# A nanobody against a DUF3828 domain: review of the interface

The target is a DUF3828 domain-containing protein from Alphaproteobacteria; the chain used here may be only one domain of it. The binder is a nanobody. All structures and outcomes below are computed, and no laboratory binding measurement supports any of them.

Target sequence: MAPTETPKAYIERVFASYHSPSFNSLDHPGRYFAPKLVAAIAEDARLAGGEVGYLDGDPVCQCQDPAGLHAIVRQVTQQGRDAAKVRVSIAFTGEKPRTATFTLVRTKGGWRIADVSSSGEPSLLTALQTSNRKRAGKK

Starting nanobody sequence: QVQLVESGGGLVRTGGSLRLSCAASGSILRLNDVKWYRQAPGLQREWIATINRRRPNSYASSVEGRFTGSRENEETVYLYLNNLEPEDTAVYYCEVYVWRSRVRYWGQGTQVTVSS

Predicted starting complex, target first:
């Protein structure tokens, strides 16, 4: 049975995970990201060879350090039962907020993040795929 | 062992300028955002700036327009302090949180003293 969680409730629950100081969305990407994005994240890590790759932070919190994180859902745009976009204002204590939009797809296991849009990066998935192709081509 | 070392503090008159440095060996500064804090006597440590790797830098409202961060080489991050006032007197610290390992490093601090 698929969960009946709303897109807003799902994003709020994911952001609530940062109350744990050790939480990082990239530790178990399949729990949070849809398969194409999981594959792009995994390839970025493989090409990086244990160093920092294209991803230099946690794409959910838009941060390296989640301390002081404060997230507010600003807009939900749902397209039918199985797709939504959720725009989130992300702030850290004392810092100006930033905005990210999460493209969600519903799977049998619930909602998953299929893509992330942020200032200067309209698609994390596309950015990862482009970077992966270029880096794999530098043989 | 990673070491963050601040330098460039000193005594300066109101209206003066200083350049603080945060230095580390290896790639830690190149790969990570660097935060600056300050602590005046009797007060809690205050965040003042984040020198981002790729995003524009951010500043606390108390210093915006007067302080500017810069990444001029791979081993050093600078904080330029302009139009200094006595209220800027504090020990200034740099800090790095390495997100892959979840380890936080602090420098030992550099004293800035602004006289009338």
């Amino acid at each position: 049975m698929a969960p009946t969680e709303t897109p807003k409730a799902y994003i709020e629950r994911v952001f609530a995970s940062y109350h744990s100081p050790s939480f990082n969305s990239l530790d178990h990407p399949g729990r949070y990201f849809a398969p194409k994005l999981v594959a792009a994240i995994a390839e970025d890590a493989r090409l990086a060879g244990g160093e920092v790759g294209y991803l230099d932070g946690d794409p959910v919190c838009q941060c390296q350090d989640p301390a002081g994180l404060h997230a507010i859902v600003r807009q939900v745009t749902q397209q039918g039962r199985d797709a939504a976009k959720v725009r989130v204002s992300i702030a850290f204590t004392g810092e100006k907020p930033r905005t990210a939009t999460f493209t969600l797809v519903r799977t049998k296991g619930g909602w998953r993040i299929a893509d992330v849009s942020s200032s200067g990066e309209p698609s994390l998935l596309t950015a990862l795929q482009t970077s992966n192709r270029k880096r794999a081509g530098k043989k | 062992q990673v070491q963050l070392v601040e330098s460039g503090g000193g005594l300066v008159r109101t209206g003066g300028s200083l350049r603080l440095s945060c230095a580390a060996s290896g790639s830690i500064l190149r790969l990570n955002d660097v935060k600056w804090y300050r602590q005046a006597p009797g007060l809690q440590r205050e965040w003042i700036a984040t020198i981002n790797r790729r995003r524009p830098n951010s500043y606390a409202s108390s210093v915006e327009g007067r302080f500017t961060g810069s990444r001029e080489n791979e081993e050093t991050v600078y904080l330029y302090l302009n139009n200094l006032e006595p209220e800027d007197t504090a020990v200034y610290y740099c800090e790095v949180y390495v997100w892959r390992s979840r380890v936080r490093y602090w420098g030992q601090g550099t004293q800035v003293t602004v006289s009338s």

Residues are numbered sequentially along each chain, so nanobody positions do not follow an antibody numbering scheme.

The site is built mostly from target loops: one stretch around S22 to D27, one from G50 to D58, one from Q62 to A67 and one from T93 to K96, with R98 on a neighbouring strand. It is rich in acid (D27, E51, D56, D58, D65, E95), with R98 and K96 as basic exceptions. V52, L26 and P66 offer small greasy surfaces, and Q64 sits among them as a polar partner. In the starting model, all three CDRs of the nanobody reach this surface, and several of its arginines and lysines face the acids.

## CDR2 at the Y54 and D56 loop

The first variant carries R54→F in CDR2. The binder bearing R54→F is predicted to underperform the running best, which at this point is the starting design. The binder's R54 forms a salt bridge with the target's D56, and its side chain hydrogen-bonds to the backbone of the target's Y54. F54 still lies against D56 but makes neither polar contact. A likely reason is that an uncharged ring cannot replace an arginine beside an acid. The starting design remains the running best.

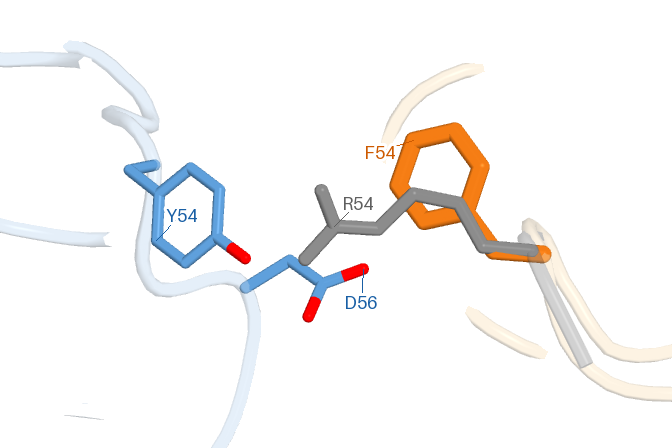
Close-up of R54→F beside target residues Y54 and D56, with the old side chain in gray, the new one in orange and the target in blue. Throughout, dashed lines are the polar contacts of just the one model drawn; the text goes by what most predictions agree on, which may be fewer bonds.

## CDR1 alongside Q64 and V52

Next comes D33→P in CDR1. The D33→P variant is predicted to bind the target less avidly than the running best. D33 touches the target's Q64 and hydrogen-bonds to it through its own backbone. P33 keeps the touch but loses the hydrogen bond, probably because proline has no backbone N–H to offer. The disturbance spreads in the model: L31 loses its backbone hydrogen bond to Q64, K35 its salt bridge with D65, and T50 its hydrogen bond to the target's E95. The running best is unchanged.

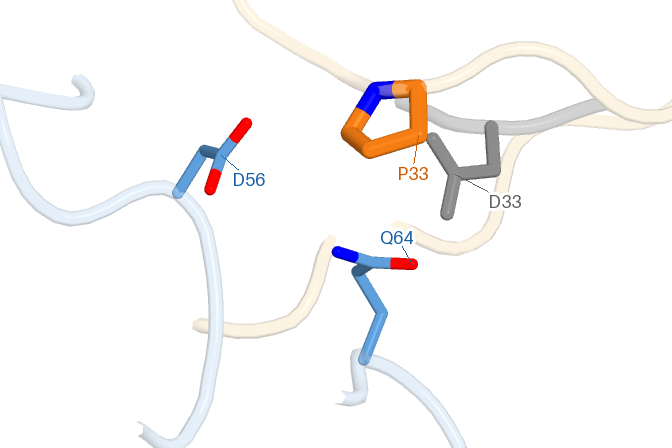
Close-up of D33→P with target residues D56 and Q64.

The next mutation, L31→Q, is also in CDR1. After L31→Q, the binder is expected to hold on to the target more tightly than the running best does. L31 rests against the target's V52, and its backbone hydrogen-bonds to Q64. Q31 keeps both contacts, extends to the target's E51, and adds a side-chain hydrogen bond to the backbone of V52. The binder's R30 also gains a salt bridge with E51, while W99 gives up its hydrogen bond to the backbone of D56. The gain plausibly comes from a polar side chain that can bond where leucine could only touch. This variant becomes the running best, so Q31 is carried forward.

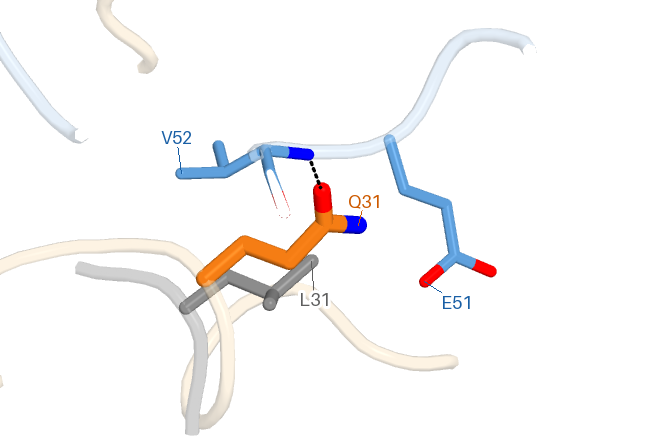
Close-up of L31→Q with target residues E51 and V52.

## CDR2 again: position 54

R54→V returns to CDR2, now alongside Q31. For R54→V, binding to the target is predicted to be lower. The arginine's salt bridge with D56 and its hydrogen bond to the Y54 backbone both disappear, and V54 only grazes D56. The binder's D33 now sits near D56, acid facing acid, and Q31 loses its backbone hydrogen bond to Q64. Valine is probably too short and too greasy to stand in for arginine here. R54 stays.

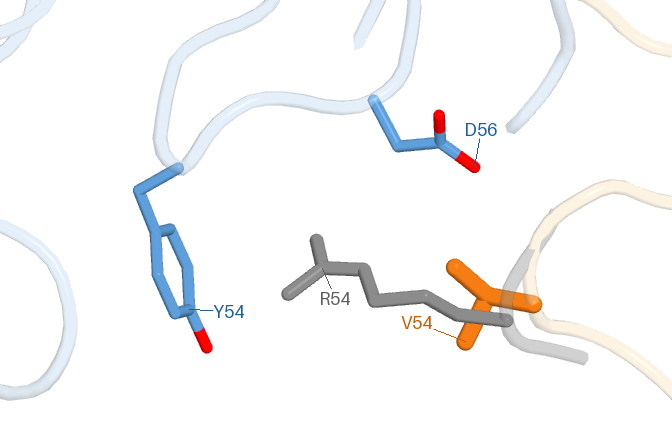
Close-up of R54→V with target residues Y54 and D56.

R54→I tries a larger aliphatic side chain at the same position. The binder bearing R54→I is predicted to underperform the running best. I54 rests against the target's Y54 but has no polar link to D56, and D33 again ends up close to that acid. Nearby, K35 exchanges its salt bridge with D65 for one with the target's E95, R53 gains a hydrogen bond to the backbone of the target's G53, W47 loses its contact with G94, and S58 loses its hydrogen bond to E95. Extra bulk seems not to make up for the missing charge. The running best keeps R54.

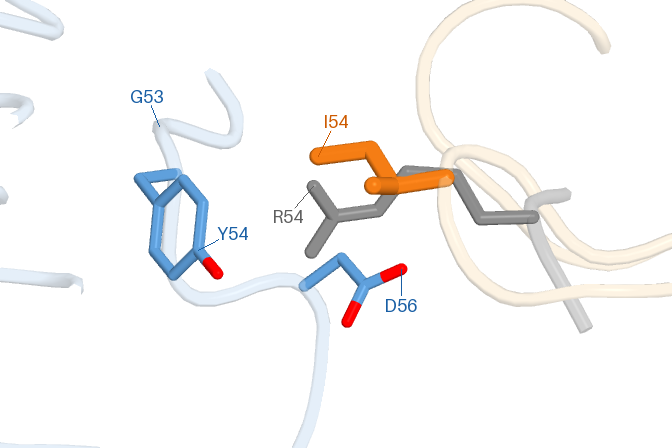
Close-up of R54→I with target residues G53, Y54 and D56.

## CDR3 over Q64 and D65

Y97→R moves to CDR3. The Y97→R variant is likely, by prediction, to bind the target less avidly than the running best. Y97 lies across the target's Q64 and D65. R97 forms a salt bridge with D65 but no longer covers Q64. Elsewhere, the model loses two salt bridges, R54 with D56 and R102 with D27, though the binder's own E95 is no longer crowded against D65. One inference is that a further positive charge adds little where K35 and R104 already serve D65, while the lost aromatic surface costs something. Y97 stays.

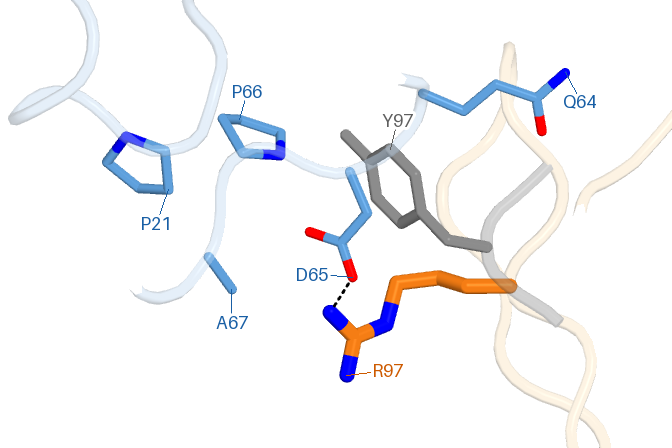
Close-up of Y97→R with target residues P21, Q64, D65, P66 and A67.

## CDR2 facing R98

R55→E reverses a charge in CDR2. After R55→E, the binder is predicted to hold on to the target more loosely than the running best does. This is not obvious from charge alone: R55 sits near the target's R98, so an acid might have been expected to help. In the model, however, E55 settles into no lasting contact. K35 gains a salt bridge with the target's E95, and S58 loses its hydrogen bond to the same residue. These contacts do not fully explain the result. The running best is unchanged.

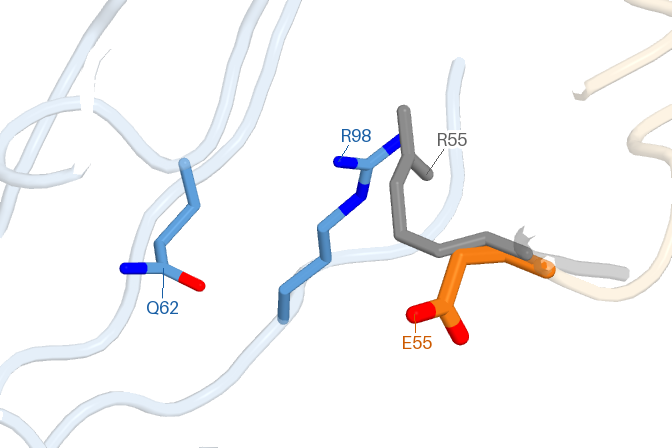
Close-up of R55→E with target residues Q62 and R98.

## Positions 33 and 54 side by side

D33→E lengthens the CDR1 acid by one carbon. For D33→E, binding to the target is predicted to be steady. E33 keeps both the backbone hydrogen bond to Q64 and the contact with it, which fits the small change in chemistry. Yet R54 loses its contacts with Y54 and D56 in this model, and S58 its hydrogen bond to E95, without a clear penalty. That is a caution against reading too much into any single contact. With no advantage shown, D33 is kept.

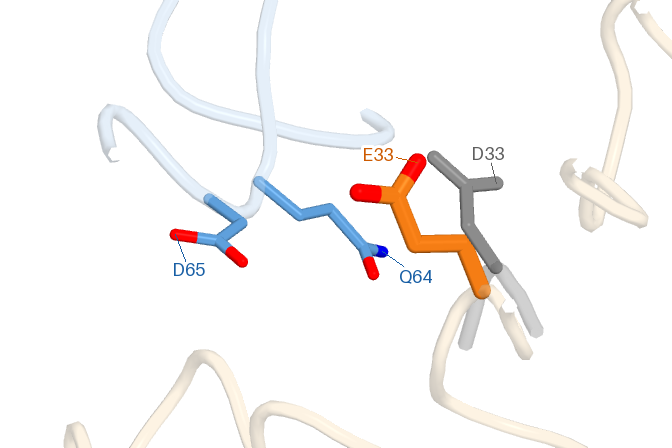
Close-up of D33→E with target residues Q64 and D65.

R54→Y puts a polar aromatic at position 54. The binder bearing R54→Y is predicted to underperform the running best by a wide margin. Y54 of the binder lies against D56, but the salt bridge and the hydrogen bond to the target's Y54 backbone are gone, and Q31 loses its contact with E51. The missing positive charge is again the simplest explanation, although it does not show why tyrosine fares so badly. R54 remains.

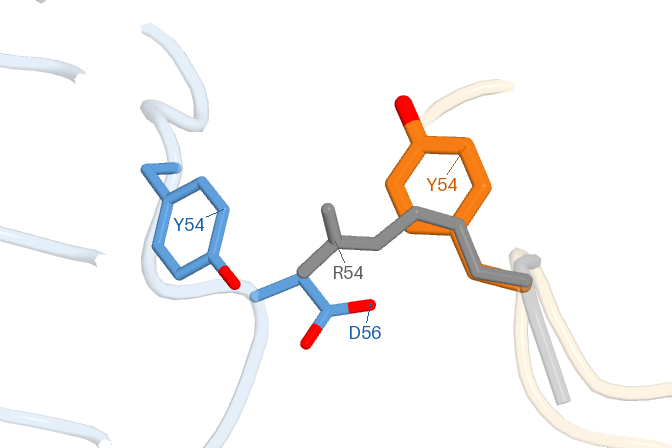
Close-up of R54→Y with target residues Y54 and D56.

## The CDR3 aromatic at position 99

W99→F trims the large aromatic of CDR3. The W99→F variant is predicted to bind the target more avidly than the running best. W99 spreads over L26, V52, D56, G57 and Q64. F99 keeps L26, G57 and Q64, gives up V52 and D56, and reaches D58, while R102 loses its contact with S22. The contacts do not clearly account for the gain; a smaller ring may simply fit with less strain. F99 is carried forward with Q31 in the new running best.

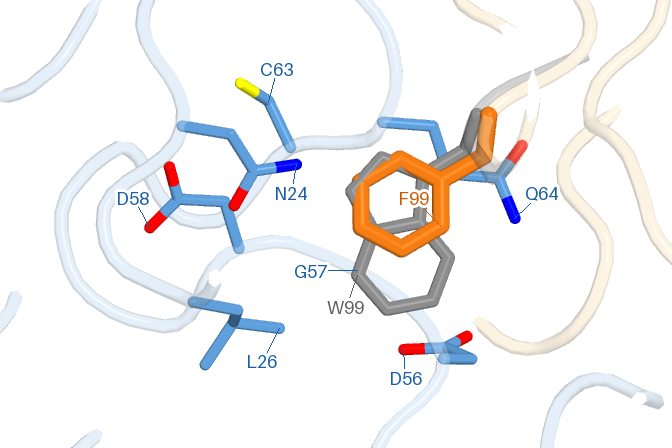
Close-up of W99→F with target residues N24, L26, D56, G57, D58, C63 and Q64.

F99→Y adds a single hydroxyl to that ring. After F99→Y, the binder is expected to hold on to the target more loosely than the running best does. Y99 gains side-chain hydrogen bonds to N24 and to the backbone of D58, and it touches N24, G57 and Q64, but it leaves L26. K35 loses its salt bridge with D65, and both T50 and S58 lose hydrogen bonds to E95. The new polar bonds may not repay the lost greasy contact. F99 stays.

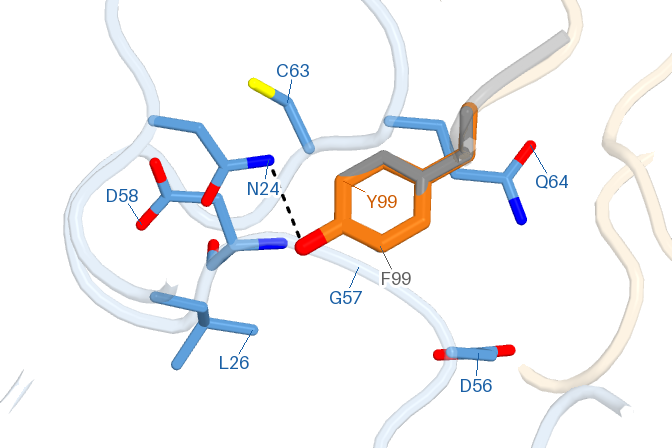
Close-up of F99→Y with target residues N24, L26, D56, G57, D58, C63 and Q64.

## CDR2 between Q62, E95 and R98

R55→I revisits position 55. For R55→I, binding to the target is predicted to be lower. In the current model, the R55 side chain hydrogen-bonds to the backbone of Q62 and lies along R98, despite the matching charges. I55 keeps only the contact with R98. F99 gains D56, while R53 loses V52 and R54 loses its contact with Y54. Isoleucine's inability to hydrogen-bond through its side chain is a reasonable explanation. R55 is kept.

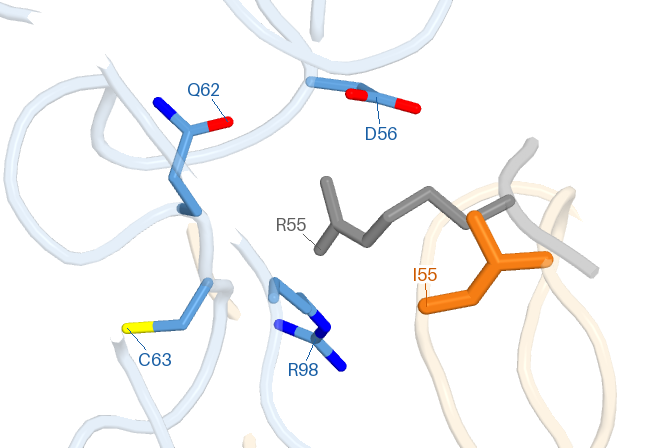
Close-up of R55→I with target residues D56, Q62, C63 and R98.

N52→Y changes a CDR2 residue that has no lasting contact with the target. The binder bearing N52→Y is predicted to outperform the running best. Y52 forms hydrogen bonds with the target's E95 and R98. S58 now also touches E95 and F99 touches D56, while R53 gives up V52 and R54 its contact with Y54. A longer side chain with a hydroxyl at its end probably reaches partners that asparagine could not. Y52 joins Q31 and F99 in the new running best.

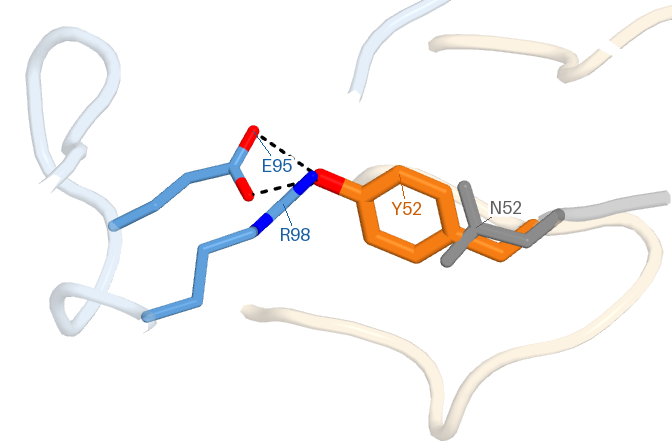
Close-up of N52→Y with target residues E95 and R98.

## Around D65: K35 and Y97

K35→I removes a positive charge from CDR1. The K35→I variant is predicted to bind the target far less avidly than the running best. K35 forms a salt bridge with D65; I35 hardly meets that residue, and a new contact between R102 and S22 does not compensate. Losing the charge partner of a target acid is the likely cause. K35 stays.

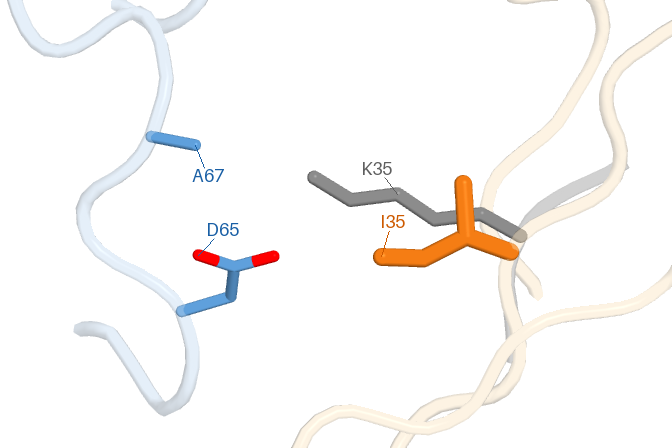
Close-up of K35→I with target residues D65 and A67.

Y97→K places a lysine on the CDR3 tyrosine. After Y97→K, the binder is predicted to hold on to the target more loosely than the running best does. Y97 covers Q64, D65 and P66, whereas K97 keeps only D65, now through a salt bridge. As with arginine, the added charge seems not to replace the aromatic surface. Y97 remains, and the running best does not change.

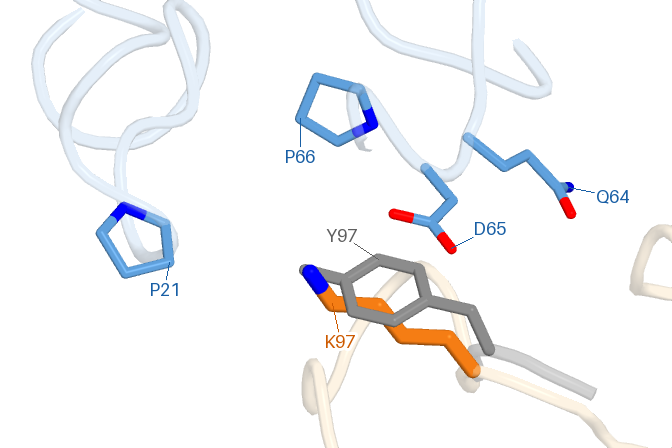
Close-up of Y97→K with target residues P21, Q64, D65 and P66.

## The overall best and what this target wants

The overall best is the nanobody carrying L31→Q/N52→Y/W99→F, predicted to bind far better than the starting design.

Final nanobody sequence: QVQLVESGGGLVRTGGSLRLSCAASGSILRQNDVKWYRQAPGLQREWIATIYRRRPNSYASSVEGRFTGSRENEETVYLYLNNLEPEDTAVYYCEVYVFRSRVRYWGQGTQVTVSS

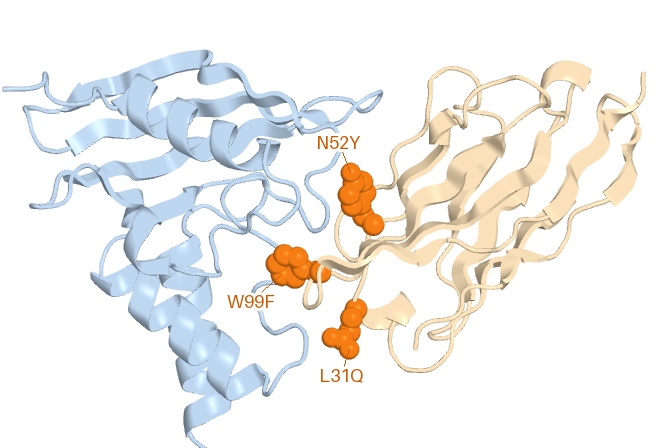
The whole final complex, with the target in pale blue, the binder in pale orange and the side chains that differ from the start as orange spheres.

The predictions favor positive charge where the target is acidic, but only at particular positions. R54, beside D56, is best left as arginine: phenylalanine, valine, isoleucine and tyrosine are all predicted to be worse. K35, facing D65, should keep its charge, judging by the large loss with isoleucine. R53, R102 and R104 also pair with target acids, but none was varied, so their importance is only suggested by the model.

More charge is not automatically better. Position 97 favors tyrosine, whose ring covers Q64 and P66, over arginine or lysine. Position 99 favors phenylalanine over both the larger tryptophan and the more polar tyrosine, which points to a compact, greasy ring near L26 and G57.

Polar reach helps at two positions: glutamine at 31, by E51 and V52, and tyrosine at 52, by E95 and R98. Position 55 favors arginine over glutamate or isoleucine, though the reason is less certain. At position 33, the predictions warn against proline and show no clear preference between aspartate and glutamate.